Mutating a nanobody against BamE

The target is outer membrane protein assembly factor BamE from Alteromonadales.

Target sequence: MKSLILFFPILLAGCDKQVLPSGSYELNFVSSVWKKSESAKWREGEDSVRQQMLGSLINENLAGKSREQIINLLGSPSTKMDPDGEGPSLSYPTGPQRESYFAVDYEWLIIQFDSKNNYKSYYLASD

Starting nanobody, numbered sequentially along the chain: EVQLVESGGGVVQPGGSLRLSCVASRIISDDFYMAWYRQTPGNQRDWLATILSRRPPKYADSVKGRFTVSRDNAKNTVYLQMNSLRPEDTALYYCRDYLEDYWGQGTLVTVSS

Predicted starting complex, target first:
């Protein structure tokens, strides 16, 4: 069990924006660009377009949206990563796992909703 | 519709230089994420260089030190400066926009001795 010291668990940070992997803040989010079929592909040693947009998406584009509004924004979710077993969460592949040498595993954006189907939180998953 | 137009190709002698240009017809973001490729007949397109708005450019080993990619934001134009050209650099050169996932039609470079 890790101590809270590692995360500076300072409650004075009223909005605890998760620290995303390096490279997540390089592109502004654009819905039409996110929806391109190649947006989750790794290109010549650079993070995917989706990976580079994550910071802008999460910090500026999810709050206050319903599940259906997020589907309109991001497109149809994947059924390959289903952490809820057909629950309300949405899953989107973002690109190859960034810490993997061969990038054979995928990084996934998982979006979670409250009981009223409004955006609640996110996390990144591998597999 | 986004269109990319390459220009600046031509015939040069070995050791010569050329500068290729790639102009996008519209802008959908202040960011850019673009690359140069080349293709010889019967082969796949080979990646040469990538330029991004917020990261250093990257180069394939075969052109590193000879080719330089740059951008003029005011003109929405990406350049490929090619120095010390060799006969094996003869190819059709393409730019690619990774945001719109679109290719230009190419510009021909011929390096002949």
């Amino acid at each position: 069990m890790k101590s809270l010291i590692l995360f500076f668990p300072i409650l004075l940070a009223g909005c605890d924006k998760q620290v995303l992997p390096s490279g997540s803040y390089e592109l502004n989010f654009v819905s039409s660009v996110w929806k391109k079929s190649e947006s989750a592909k790794w290109r010549e040693g650079e993070d995917s377009v989706r990976q580079q947009m994550l910071g802008s998406l999460i910090n500026e584009n999810l709050a206050g949206k319903s599940r259906e509004q997020i589907i309109n924004l991001l497109g149809s979710p994947s059924t390959k990563m289903d952490p809820d077993g057909e629950g309300p969460s949405l899953s989107y592949p973002t690109g190859p796992q960034r810490e993997s040498y061969f990038a054979v595993d995928y990084e996934w954006l998982i979006i979670q909703f409250d009981s009223k189907n409004n955006y609640k939180s996110y996390y990144l998953a591998s597999d | 519709e986004v269109q990319l137009v390459e220009s600046g190709g031509g015939v040069v002698q070995p050791g010569g230089s050329l500068r290729l240009s790639c102009v996008a017809s519209r802008i959908i973001s202040d960011d850019f994420y673009m690359a140069w490729y080349r293709q010889t007949p019967g082969n796949q397109r080979d990646w040469l260089a990538t330029i991004l708005s917020r990261r250093p450019p990257k180069y394939a080993d075969s052109v590193k030190g000879r080719f330089t990619v740059s951008r003029d934001n005011a003109k929405n134009t990406v350049y490929l400066q090619m120095n010390s050209l060799r006969p094996e650099d003869t190819a059709l050169y393409y730019c690619r926009d990774y945001l719109e996932d679109y290719w230009g039609q190419g510009t021909l470079v011929t390096v002949s001795s």

All structures and binding outcomes here are computed predictions, and none comes from an experiment.

The first step is D101E. In the nanobody's CDR3, D101 forms a salt bridge with target R43 and rests against the like-charged target E38. The mutation is predicted to hurt binding badly, so the starting design remains the baseline. No reliable pose emerges. Since the charge is unchanged, the extra methylene may misplace the carboxylate in these surroundings.

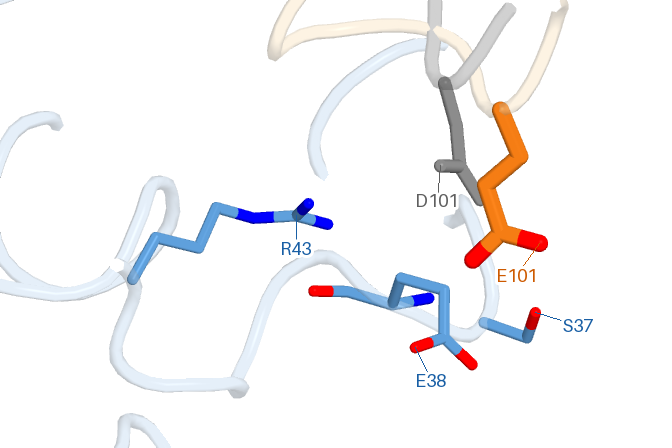
D101E overlaid on the baseline pose, with the old side chain gray, the new one orange and target S37, E38 and R43 blue. Dashes in these pictures mark polar contacts in a single prediction; the text follows the consensus of the predictions, so the two can differ.

R54N alters a CDR2 arginine that lies against target E26 and hydrogen bonds to target N28 and the backbone of Y25 and E26. In the model, it appears to compromise binding severely. The variant cannot be placed with confidence, but asparagine is probably too short to span these partners.

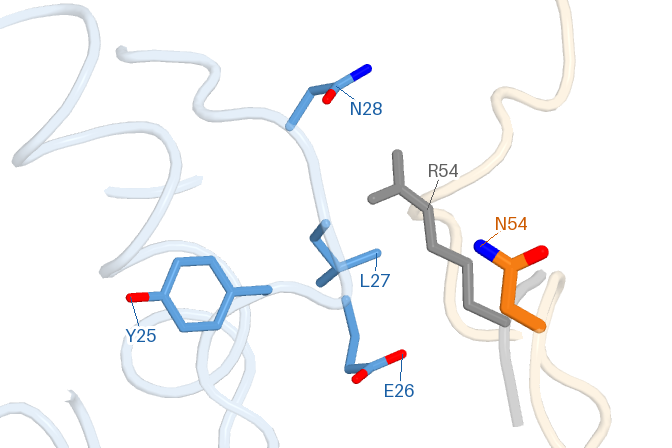
R54N overlaid on the baseline pose, beside target Y25, E26, L27 and N28.

Y33Q replaces a CDR1 tyrosine that packs against target V49. Given this mutation, the model expects greatly diminished binding. The new contacts are uncertain, though a flexible, polar glutamine plausibly covers valine less well than an aromatic ring does.

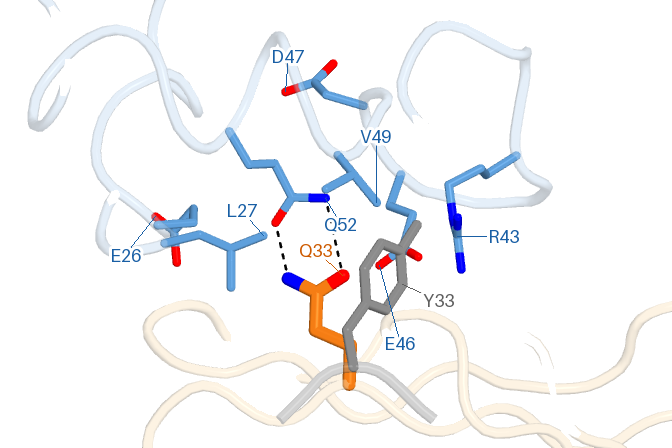
Y33Q among target residues including E46, D47 and V49.

R96N removes a positive charge in CDR3 that sits close to another, target R43. The upshot is that predicted binding deteriorates sharply, with no dependable pose. Relief of repulsion would suggest the opposite, so the contacts do not explain this result.

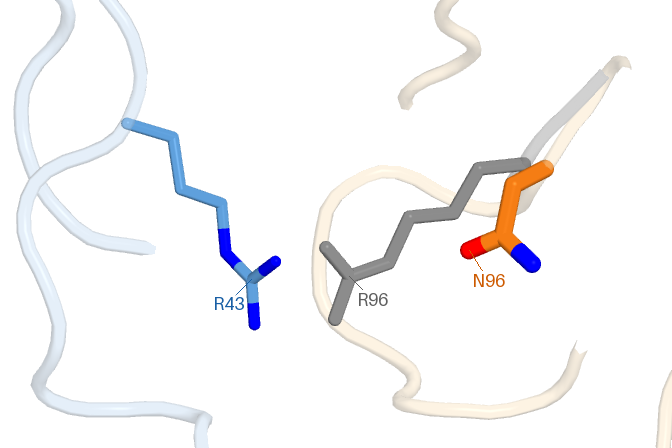
R96N overlaid on the baseline pose, near target R43.

D31L changes a CDR1 aspartate that touches target L27 and hydrogen bonds to the backbone of target N28. Computed binding comes out far weaker than for the baseline, and the pose is unresolved. Leucine could suit a greasy neighbour, but its side chain cannot hydrogen bond, which may be the greater cost.

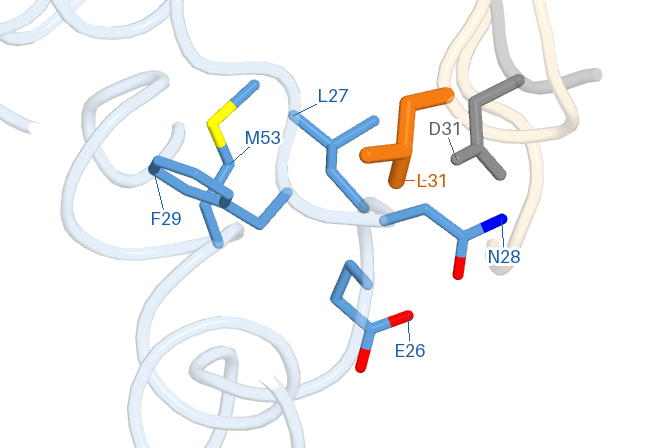
D31L overlaid on the baseline pose, near target E26, L27, N28 and F29.

R55N acts on a CDR2 arginine that leans on target E26 and forms a salt bridge with target E46. When evaluated, it hurts predicted binding greatly. No trustworthy arrangement is found, and the likely reason is that a short, neutral amide cannot complement this acidic patch.

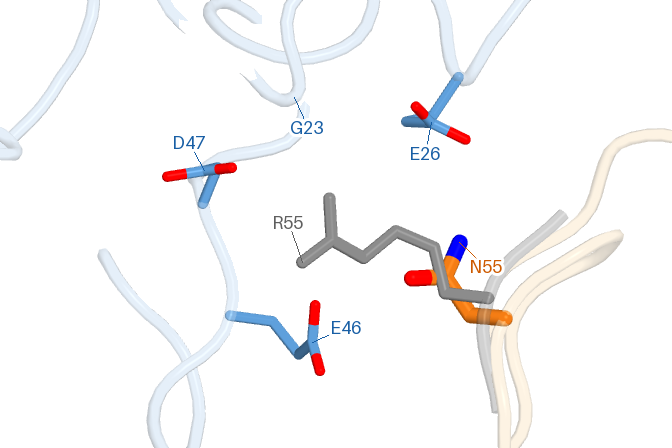
R55N overlaid on the baseline pose, near target E26, E46 and D47.

Y98N replaces a CDR3 tyrosine that lies against target R43. In the model, this appears to boost binding, and Y98N joins the baseline. N98 only grazes target R43, E44 and V49, but contacts form elsewhere: binder I28 meets target V33, binder Y33 meets target E46, and binder Y37 hydrogen bonds to target E44. Binder K58 loses its packing against target E46. Removing the bulky ring may let the surrounding surface settle more closely.

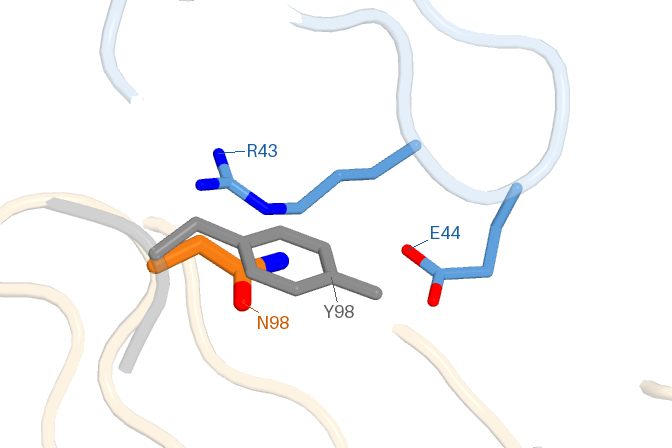
Y98N beside target R43 and E44.

L99Y, made on the Y98N baseline, changes a CDR3 leucine nestled among target L27, V33 and V49. With tyrosine there, the model expects much diminished binding and offers no firm pose. The larger ring and its hydroxyl probably fit this hydrophobic patch poorly.

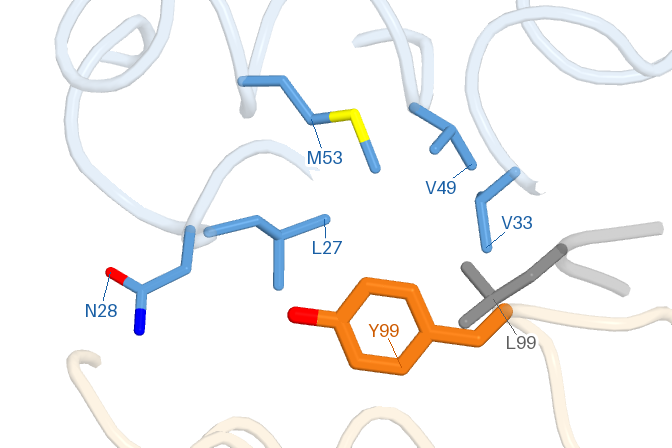
L99Y among target residues including L27, V33 and V49.

R96D reverses the charge of binder R96, which now packs against target R43 despite their like charges. The result is a steep deterioration in predicted binding, with the geometry left uncertain. As both asparagine and aspartate fare badly, arginine's length, or its charge near a largely acidic surface, may outweigh the local repulsion.

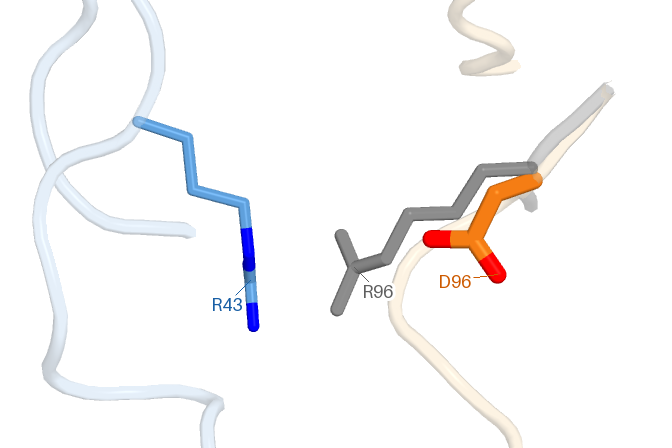
R96D overlaid on the baseline pose, near target R43.

L99I swaps binder L99, in contact with target L27, V33 and V49, for its isomer. Modelled binding comes out far weaker than for the baseline. I99 keeps target L27 and V33 but loses V49. Binder I28 also parts from target V33, and binder Y37 and K58 lose hydrogen bonds to target E44, although K58 regains its packing on target E46. Branching nearer the backbone seems to spoil the fit, suggesting that shape matters here as well as hydrophobicity.

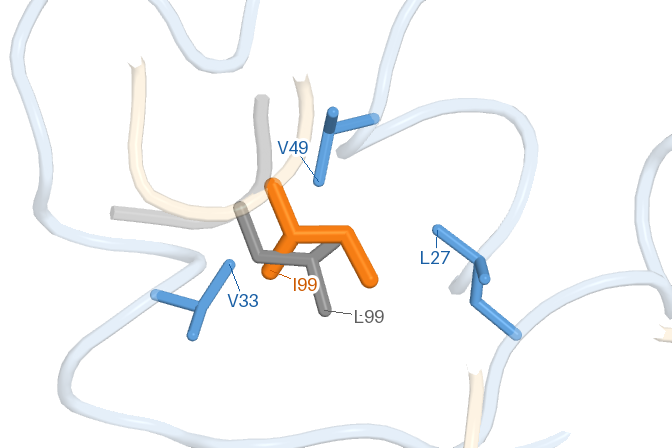
L99I with target L27, V33 and V49.

D101K reverses the charge of binder D101, which touches target E38 and pairs with target R43. On evaluation, it hurts predicted binding severely. Lysine's contacts cannot be assigned, but it presumably trades the salt bridge for repulsion from target R43 or K36.

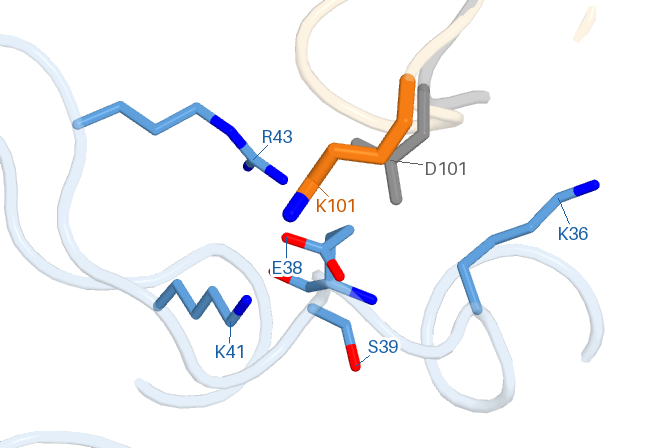
D101K overlaid on the baseline pose, near target K36, E38 and R43.

D31E lengthens the binder aspartate that contacts target L27 and bonds to the backbone of target N28. By the prediction, it appears to compromise binding heavily, and no clear pose results. Taken with D31L, this suggests that the site needs a hydrogen bond acceptor at aspartate's particular reach.

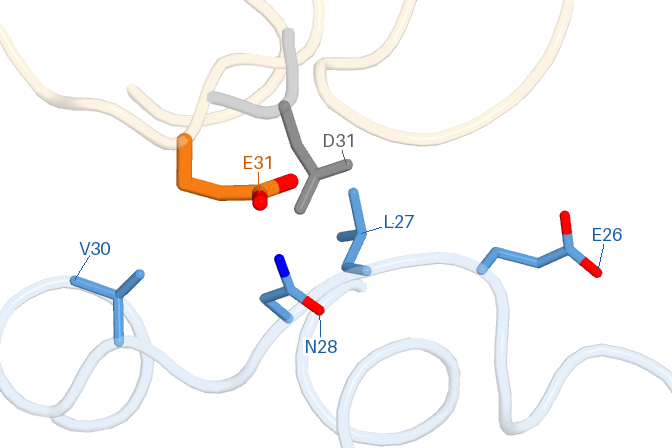
D31E with target E26, L27, N28 and V30.

I28P puts proline in place of the CDR1 isoleucine that rests on target V33. Given this change, expected binding is greatly diminished. The complex is poorly defined, so the cause is open: proline may forfeit the hydrophobic contact, distort the loop, or both.

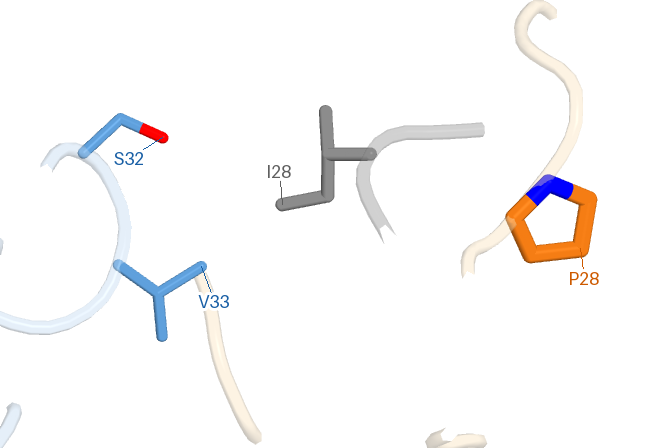
I28P overlaid on the baseline pose, near target S32 and V33.

D101E is now tried alongside Y98N, where binder D101 still touches target E38 and forms its salt bridge with target R43. The takeaway is that predicted binding improves, and Y98N/D101E becomes the baseline. E101 gives up the salt bridge and lies against target K36 and the like-charged E38, hydrogen bonding to the target's S37 side chain and the backbone of S37, E38 and S39. Binder R96 gains a salt bridge with target E38, and binder Y37 packs against target E44. Binder I28 loses target V33, and binder K58 loses its bond to the backbone of target E44.

The longer side chain apparently reaches a loop whose backbone amides can cradle a carboxylate. The same mutation is strongly disfavored in the starting design, so its benefit depends on Y98N, perhaps because the smaller residue lets CDR3 sit differently.

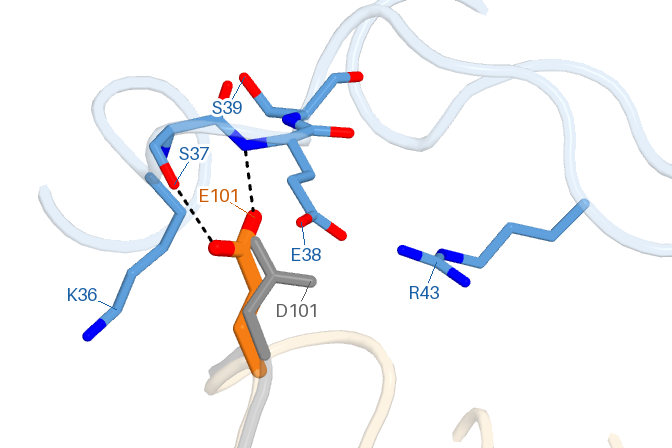
D101E with target K36, S37, E38, S39 and R43.

E101S shortens the binder glutamate that engages the target loop from K36 to S39. Predicted binding comes out much weaker than for the baseline, without a credible pose. Serine can hydrogen bond, but probably lacks the reach and charge to hold this loop.

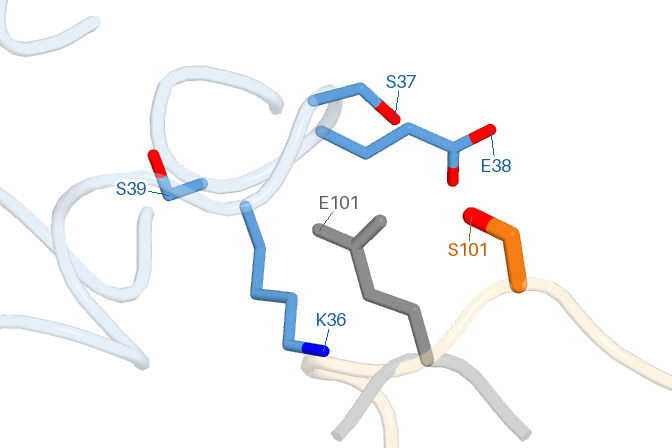
E101S overlaid on the baseline pose, near target K36, S37, E38 and S39.

S53P changes a CDR2 serine that only brushes target E26. The prediction marks it as probably a far worse binder, with no settled placement. So slight a contact does not explain the loss, though proline may bend the backbone that positions binder R54 and R55.

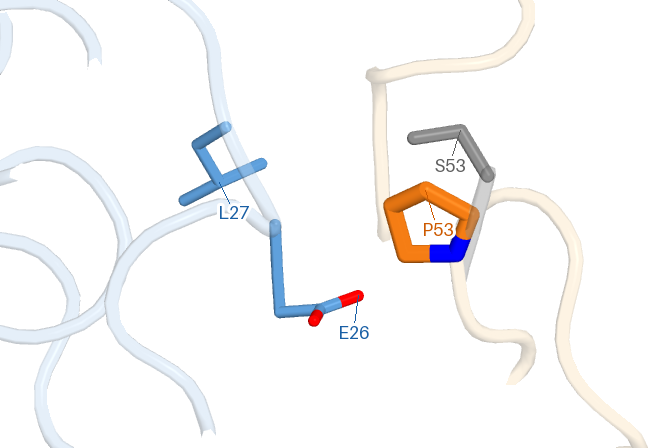
S53P overlaid on the baseline pose, near target E26 and L27.

R54G removes the binder side chain that lies along target E26 and L27, at a position that hydrogen bonds to target Y25, E26 and N28. When modelled, it hurts binding greatly and leaves the pose in doubt. As with R54N, the loss of arginine's reach and hydrogen bond donors is the likely cause, and glycine may also loosen the loop.

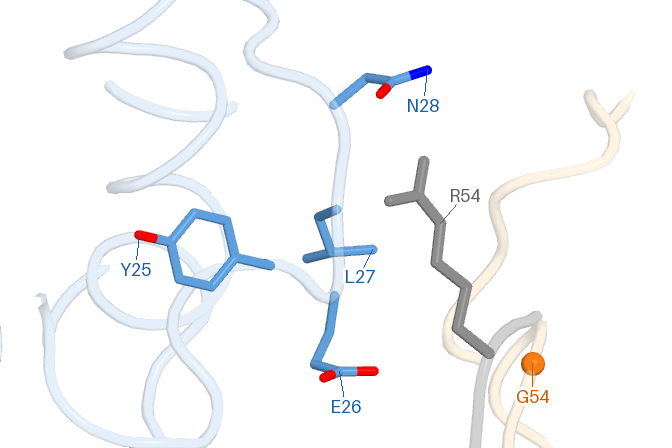
R54G overlaid on the baseline pose, beside target Y25, E26, L27 and N28.

The best design overall carries Y98N/D101E. Its interface is modelled with confidence, and it is predicted to bind far better than the starting nanobody.

Final sequence: EVQLVESGGGVVQPGGSLRLSCVASRIISDDFYMAWYRQTPGNQRDWLATILSRRPPKYADSVKGRFTVSRDNAKNTVYLQMNSLRPEDTALYYCRDNLEEYWGQGTLVTVSS

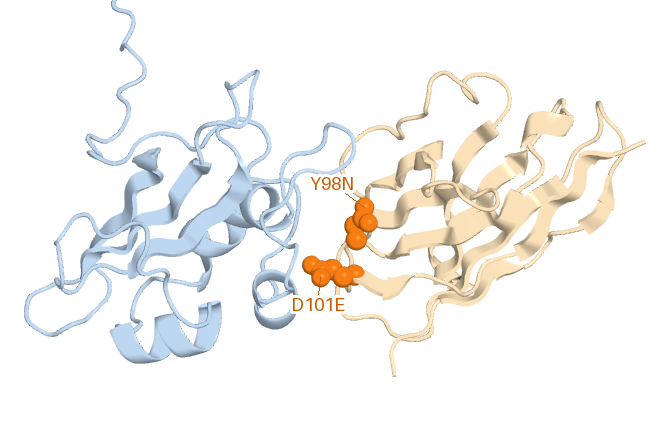
The whole final complex, with the target pale blue, the binder pale orange and the side chains from Y98N/D101E as orange spheres.

For this target, the predictions favor a binder that meets acidic loops with long, basic side chains. Binder R54 engages target Y25 to N28, binder R55 and K58 pair with target E46, and binder R96 pairs with target E38. The target's hydrophobic patch of L27, V33 and V49 prefers leucine at binder position 99, with binder Y33 alongside. Backbone sites call for acids of matched length: aspartate at binder position 31, and glutamate at 101 when position 98 is asparagine. Binder Y37 and W47 against target E44, L52 against target E46, and E100 against target K36 complete the interface, though these, like K58, go untested.

The predictions disfavor shortening the binder's interface arginines, replacing the ring at 33 with glutamine, placing proline at 28 or 53, and putting lysine or serine at 101. They also argue against the seemingly mild D31E and L99I, since this surface appears to select for side-chain length and shape as well as chemical class.